Biochemist: What surface does the binder cover on this gamma-glutamylcyclotransferase AIG2-like domain-containing protein from Bacillota?

The target is MKKYYIAYGSNLNLEQMKMRCPDSKLIGTGMLNNYQLLFRSNNRHNAVATVEPCLGEKVPVGIFEISERDEKYLDIYEGFPNLYTKKHMTIHSQNIKDEAMVYVMNDGFDYGIPSQYYLNIIRQGYKDCHLDMKYLDNAVKEISEIVEEMEIKEKYPLGYKDIRP

The starting minibinder is MPEFYIPKIEGYKFVSYSVQKVKLKYTGEEVVGVTMVYENEKGEVKELVKFVYEEDLPVFEAQLKAKGATYKESKKPIPQPPPQ

Computed backbone of the complex, before any changes:
């Protein structure tokens, strides 16, 4: 029985997806409306992708047809249910409503910067799926600014103007 | 219909594989990491890792051997797989 799966991160990379999910097929692309792309982990400089509700924002996605065994293999890579959990969303296509599964990171992980290695996998995935790279670049810029501000506040909790000789 | 996908890498020959048990960081689940080793004419090496459940290993191993790869023992640590 075929299932639908929504990817927004490194599984957009078709070579990686074929290795992880040998039965998978990319069947479409689209936007996850009212979500934003973010990066989180327990390691601030090795973060991984997630999506979170954010009114007015959107995230480019790939839509895969997968088998039941493909989903079991995805669970390994996603650390399900401890790192990511599953949400189900409705896809609208030609008067047919289909349910798709998407992995969403659990609560409790802080913002972080993804590694260059991980980002390069996602960048290739955007190319493979013909997604607009501006969305990825903007998300990386935003998370980098957030993390930089966090690190400044940790180093200088009273700010520069509070430090006087 | 192939059971599992075994990549072809242009300019590289698929030469060997190794098999190690791996404890997944976030779940604590034990799975099998299979490292596929590729070499080019200059002796440069590329490695790819596939994670499988132990019950699937015999089928995957048969496919690896059918592609001409030789089993080799390795104690090189396998990195945790990157998630989505």

Structural biologist: It lies across the target's helical stretches around Met19 and Tyr73, and its tail reaches the Tyr8–Gly9 loop. Structures and binding outcomes alike are computed, not measured. Mutations are always in the binder, and the partners I name belong to the target.

Biochemist: The first trial changes glutamate 3 to glutamine and proline 83 to alanine. Glu3's backbone hydrogen-bonds to Arg69; Pro83 bonds to Ser10 and rests against Val48, Glu78, Leu83 and Tyr84. Could this weaken binding?

Structural biologist: Unlikely; predicted binding stays similar. Gln3 only grazes Pro22 and Ala83 keeps just Val48, but the binder's Gln84 picks up a Ser10 bond, perhaps compensating. The starting design remains the current lead.

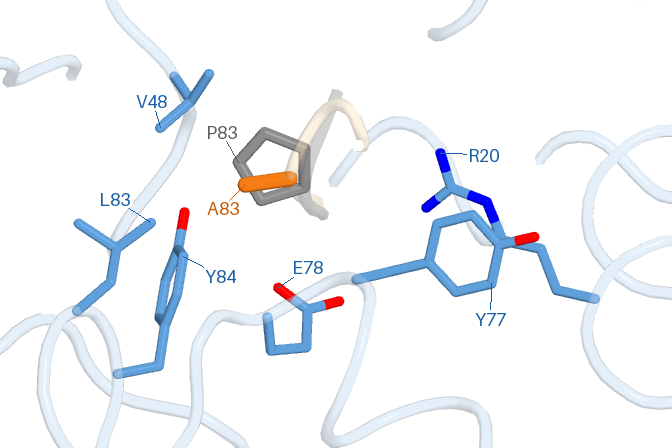
Proline 83 to alanine near target Val48 and Glu78, with the old side chain gray, the new orange and target residues blue. Only one of the repeated predictions is pictured each time, with dashes for its possible hydrogen bonds; the description keeps to bonds found in a majority of the models.

Biochemist: Valine 49, on the third strand, just brushes Met19. What does changing it to isoleucine do?

Structural biologist: It strengthens predicted binding and is carried forward. Ile49 only skims Met19 and Tyr77, but the binder's Pro81 gains Ile76, and its Gln84 gains Ser10 and Asn11. The benefit may be indirect.

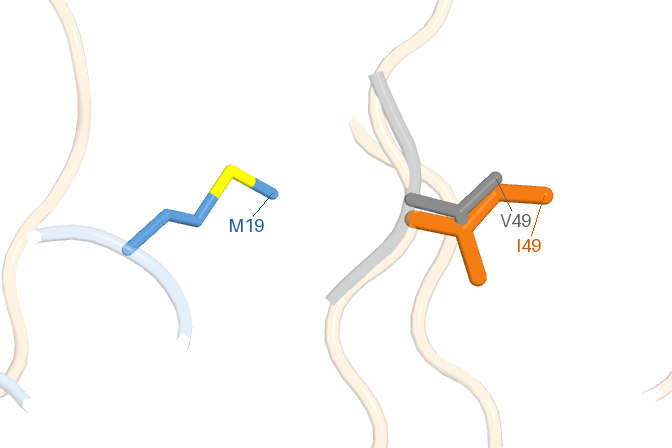
Valine 49 to isoleucine beside target Met19.

Biochemist: Leucine 24, on the first strand, leans on Ile76. True or false: changing it to lysine matters very little.

Structural biologist: False; modelled binding deteriorates. Lys24 still meets Ile76, but a charged group probably suits that hydrophobic partner poorly. The binder's Lys50 also loses a bond to Arg20.

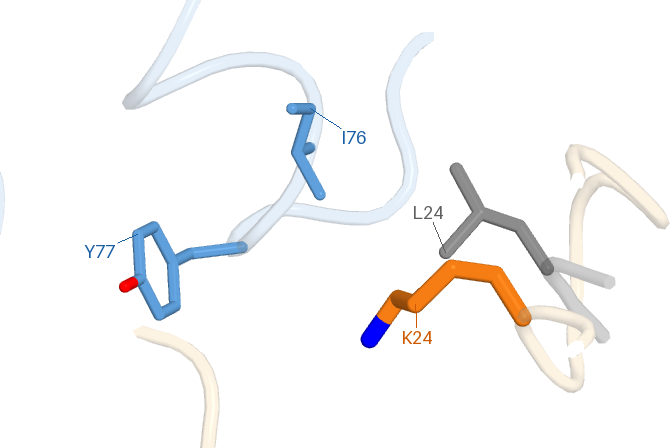
Leucine 24 to lysine near target Ile76 and Tyr77.

Biochemist: In the tail, proline 82 hydrogen-bonds to Arg20 through its backbone. Is binding better with isoleucine, or not?

Structural biologist: Better, the predictions say, and this becomes the current lead. Ile82 keeps the bond and settles against Tyr117 and Tyr118, probably reaching those rings more easily than compact proline.

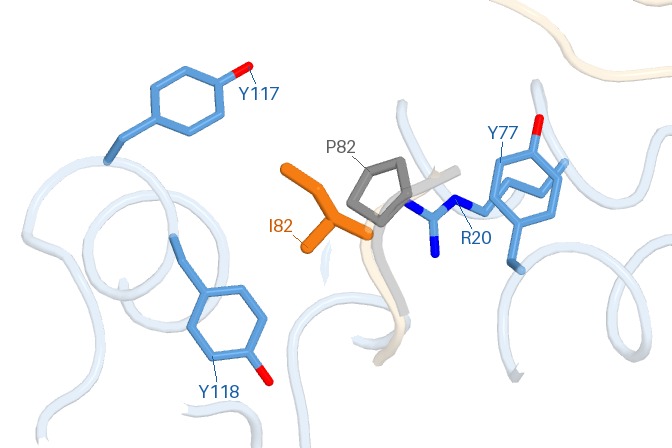
Proline 82 to isoleucine among target Arg20, Tyr117 and Tyr118.

Biochemist: Valine 52 sits against Tyr73. Suppose we changed it to isoleucine?

Structural biologist: Probably little change, so the current lead stands. Ile52 leaves Tyr73 and hardly reaches Ile76, while the binder's Asp56 closes in on Tyr73, possibly making up the difference.

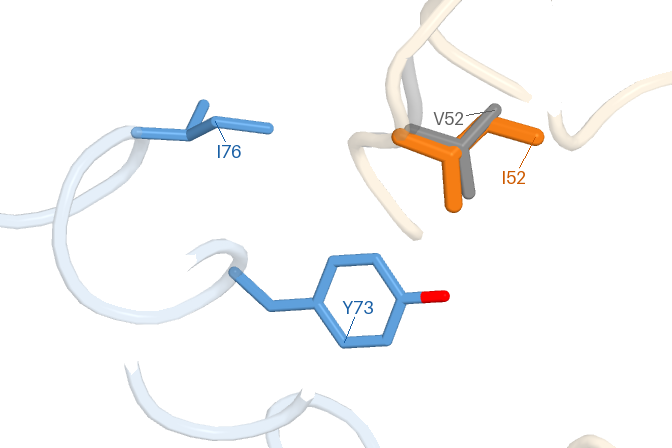
Valine 52 to isoleucine near target Tyr73 and Ile76.

Biochemist: Lysine 50 lies against Met19 and hydrogen-bonds to the backbones of Met19 and Arg20. Could changing it to alanine weaken the interaction?

Structural biologist: Unlikely; it is expected to stay similar. Ala50 gives up those contacts and merely brushes Tyr77. Lysine's bonds may barely repay the cost of shedding water.

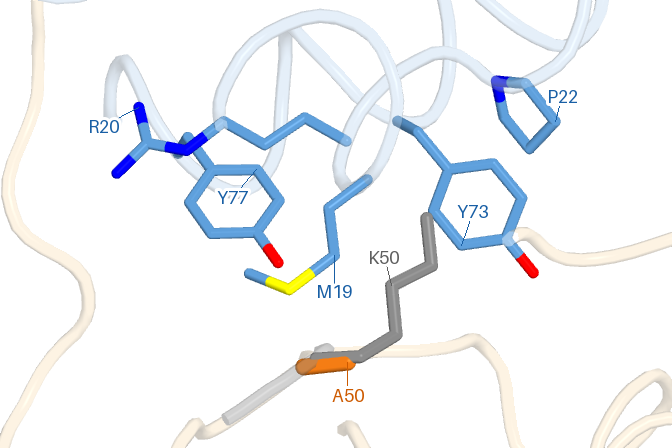
Lysine 50 to alanine near target Met19, Arg20 and Tyr77.

Biochemist: Phenylalanine 60, in the binder's helix, has no consistent partner. What does changing it to arginine do?

Structural biologist: It weakens predicted binding. Arg60 hydrogen-bonds to Tyr73, but the binder's Glu3 loses Arg69, its Phe4 loses Tyr73 and its Lys50 loses Arg20. The long, charged side chain may displace its neighbours.

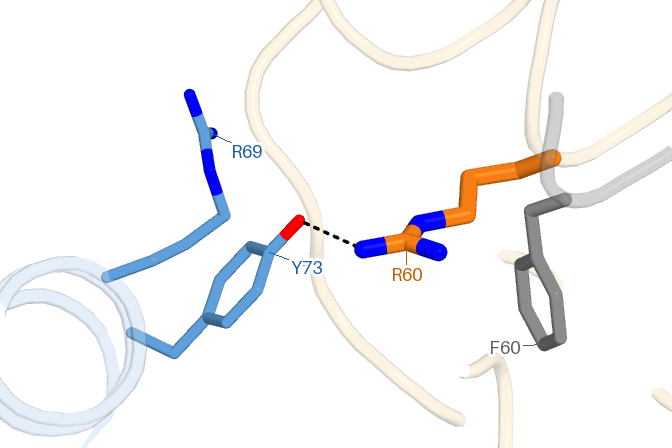
Phenylalanine 60 to arginine near target Arg69 and Tyr73.

Biochemist: Aspartate 56, in that helix, hydrogen-bonds to Tyr73. True or false: changing it to glutamate makes little difference.

Structural biologist: True, as modelled. Glu56 keeps the bond and adds packing, while the binder's Phe4 slips off Tyr73. It looks like an even trade.

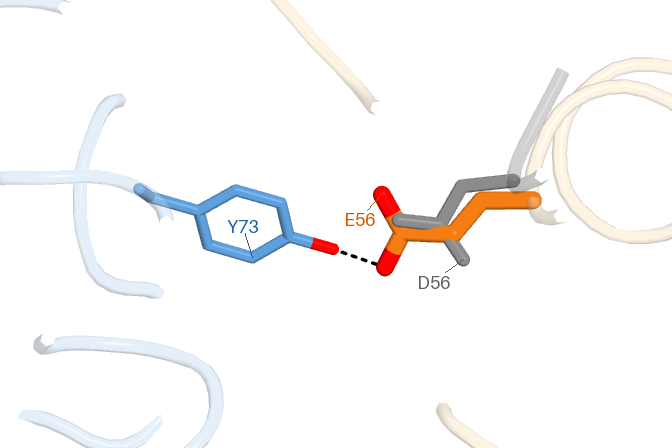
Aspartate 56 to glutamate beside target Tyr73.

Biochemist: Now proline 7 to lysine with phenylalanine 51 to valine. Pro7 touches Met19; Phe51 lies against Tyr77 and bonds to it through the backbone. Is binding better, or not?

Structural biologist: Not better; it is predicted to be far worse. Lys7 leaves Met19 for a salt bridge with Glu15, while Val51 retains Tyr77 and adds Ile76. Losing proline's rigidity or phenylalanine's ring could be responsible, but this trial cannot separate them.

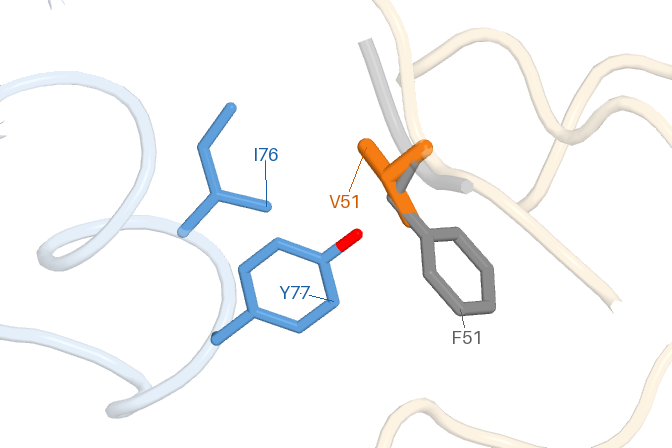
Phenylalanine 51 to valine near target Ile76 and Tyr77.

Biochemist: Phenylalanine 4, in the opening loop, rests on Tyr73. Suppose it became leucine?

Structural biologist: Expect hardly any change in binding. Leu4 finds no lasting partner, but the binder's Phe60 takes up Tyr73, apparently standing in.

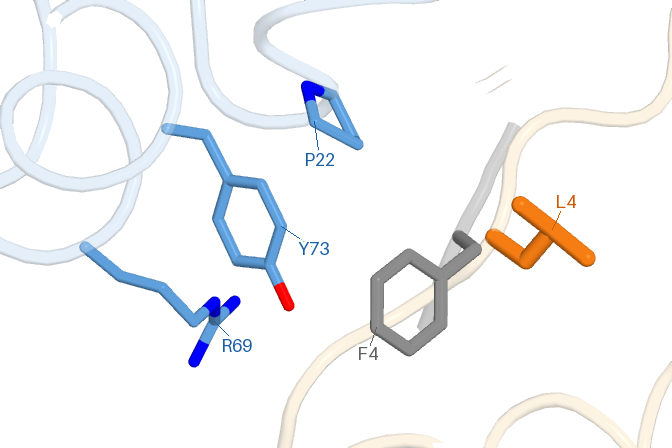
Phenylalanine 4 to leucine near target Pro22, Arg69 and Tyr73.

Biochemist: Tyrosine 53 contacts Lys72, Tyr73 and Ile76, and hydrogen-bonds to Lys72's backbone. Could changing it to leucine weaken binding?

Structural biologist: Unlikely; computed binding holds. Leu53 covers the same residues and bonds to Tyr73 through its backbone, suggesting that hydrophobic coverage matters more than the hydroxyl.

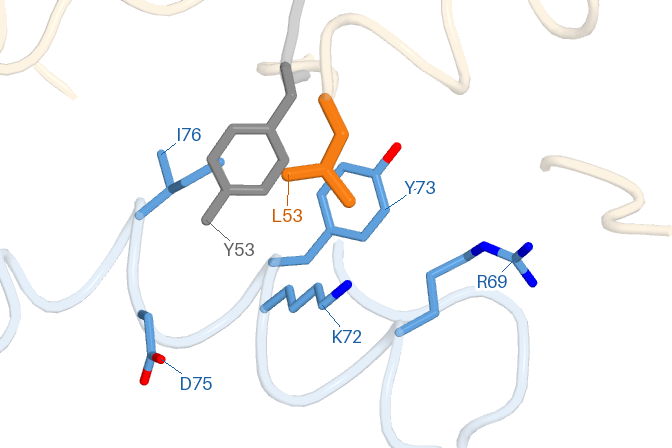
Tyrosine 53 to leucine against target Lys72, Tyr73 and Ile76.

Biochemist: Tyrosine 26, in a loop, touches Leu83 and Phe109, with a backbone bond to Asn82. What does changing it to tryptophan do?

Structural biologist: Nothing notable in the predictions. Trp26 keeps all that and adds Gly79, while the binder's Thr27 loses Asn82. Either ring seems to suit this hydrophobic patch.

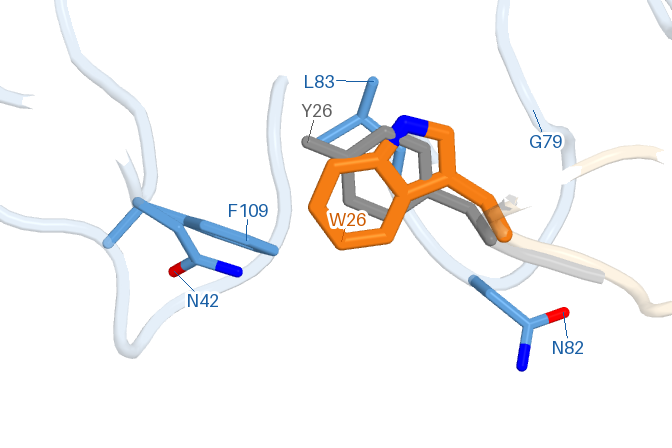
Tyrosine 26 to tryptophan near target Gly79, Asn82, Leu83 and Phe109.

Biochemist: Isoleucine 82 holds Arg20, Tyr117 and Tyr118. True or false: changing it to glutamine barely alters binding.

Structural biologist: True, by prediction, so isoleucine stays. Gln82 drops Tyr117 but keeps Tyr118 and the Arg20 bond. Reach may count more here than strict hydrophobicity.

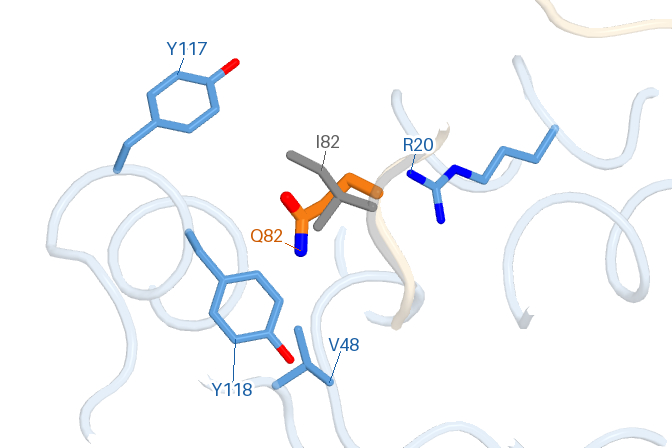
Isoleucine 82 to glutamine near target Arg20, Tyr117 and Tyr118.

Biochemist: Next, phenylalanine 4 to tyrosine with isoleucine 82 to phenylalanine. Phe4 still touches Tyr73, and Ile82 still has Arg20, Tyr117 and Tyr118. Is binding better, or not?

Structural biologist: Better, as modelled, and both enter the current lead. Tyr4 adds a hydrogen bond to Tyr73. Phe82 keeps Arg20 and spreads across Gln16, Tyr118 and Ile121. The hydroxyl, the broader packing or both could explain the gain.

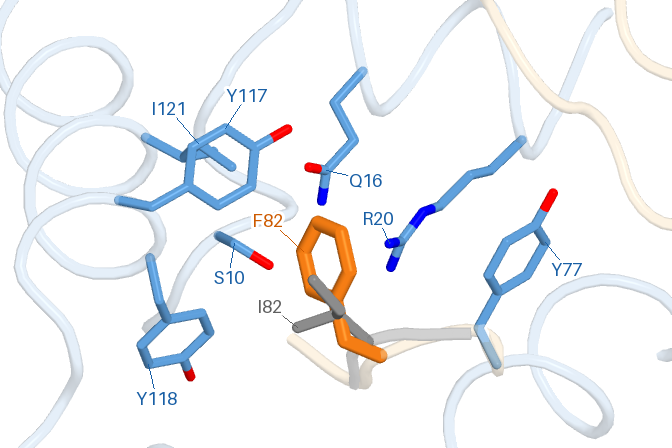
Isoleucine 82 to phenylalanine among target Gln16, Arg20, Tyr118 and Ile121.

Biochemist: The terminal glutamine 84 hydrogen-bonds to the target's Tyr5, Tyr8, Gly9, Glu78 and Tyr118, and touches Asn11. Suppose it became glycine?

Structural biologist: Binding would probably change little. Gly84 makes backbone bonds to Gly9, Ser10, Asn11 and Glu78, which seem to replace the side chain's contribution.

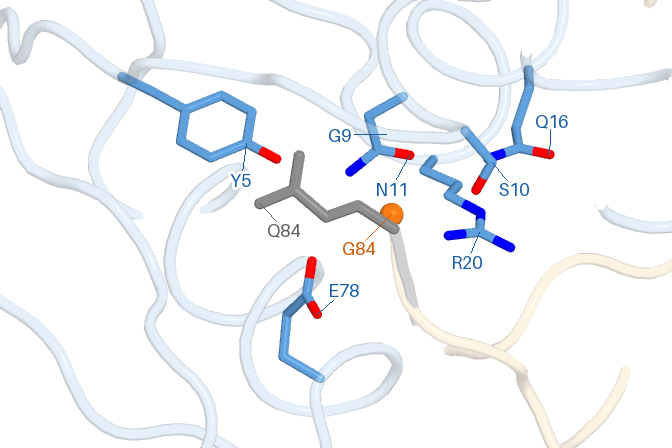
Glutamine 84 to glycine near target Gly9, Ser10, Asn11 and Glu78.

Biochemist: Could changing glutamine 84, with that same network, to phenylalanine weaken binding?

Structural biologist: Yes, it likely does. Phe84 has only a backbone bond to Ser10, while the binder's Phe82 loses Gln16 and its Pro83 loses Ser10. A bulky ring probably cannot settle where glutamine or glycine can.

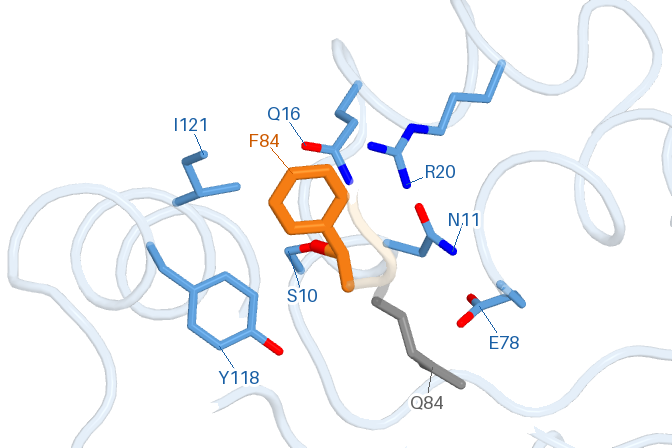
Glutamine 84 to phenylalanine near target Ser10, Asn11 and Glu78.

Biochemist: Phe82 contacts Gln16, Arg20, Tyr118 and Ile121; Pro83 contacts Ser10, Val48, Glu78, Leu83 and Tyr84. What does phenylalanine 82 to tyrosine with proline 83 to glutamate do?

Structural biologist: It weakens predicted binding. Tyr82 shifts to Gly79 and Leu83, and Glu83 has no stable partner. Repulsion from the target's Glu78 might dislodge the tail, though neither mutation is tested alone.

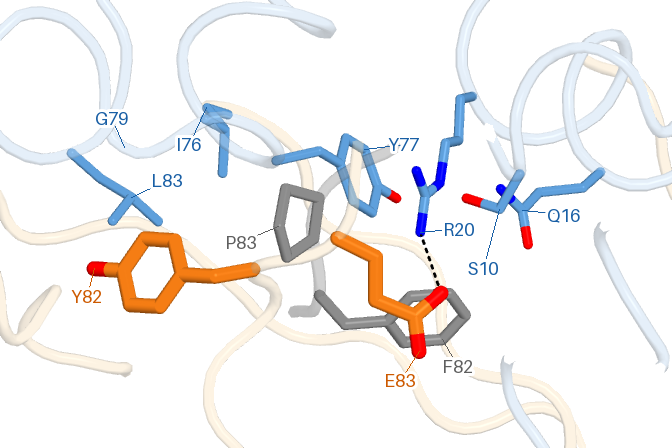
Phenylalanine 82 to tyrosine and proline 83 to glutamate, with target Arg20, Gly79 and Leu83.

Biochemist: Which design comes out best overall?

Structural biologist: The one carrying Tyr4, Ile49 and Phe82. It is predicted to bind far better than the start, with a confidently modelled interface.

Its sequence is MPEYYIPKIEGYKFVSYSVQKVKLKYTGEEVVGVTMVYENEKGEVKELIKFVYEEDLPVFEAQLKAKGATYKESKKPIPQPFPQ

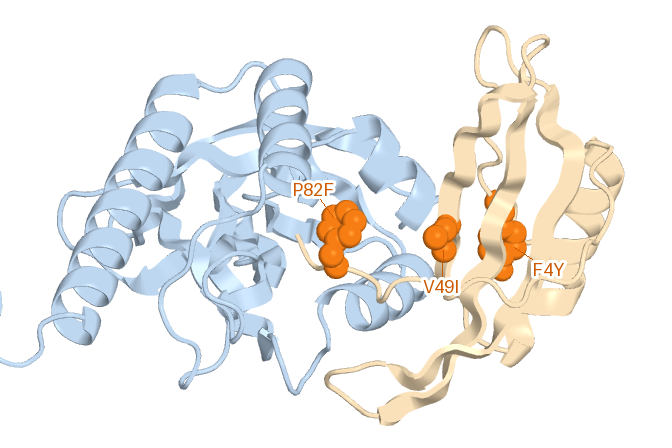
The final complex, target pale blue and binder pale orange, with side chains that differ from the start as orange spheres.

Biochemist: So what does this target want from a binder?

Structural biologist: The predictions favor a well-seated tail: a side chain at 82 that reaches Tyr118, a compact residue at 83, and glutamine or glycine at 84. They favor isoleucine at 49, a hydrophobic residue at 24 against Ile76, an aromatic at 26 over Leu83, and tyrosine or leucine at 53. Phe82 and Tyr4 are supported as a pair, while positions 50, 52 and 56 tolerate the substitutions tried.

Avoid lysine at 24, arginine at 60 and phenylalanine at 84, along with Lys7 plus Val51 and Tyr82 plus Glu83. In these models, a new hydrogen bond or salt bridge is no guarantee of improvement when surrounding contacts give way.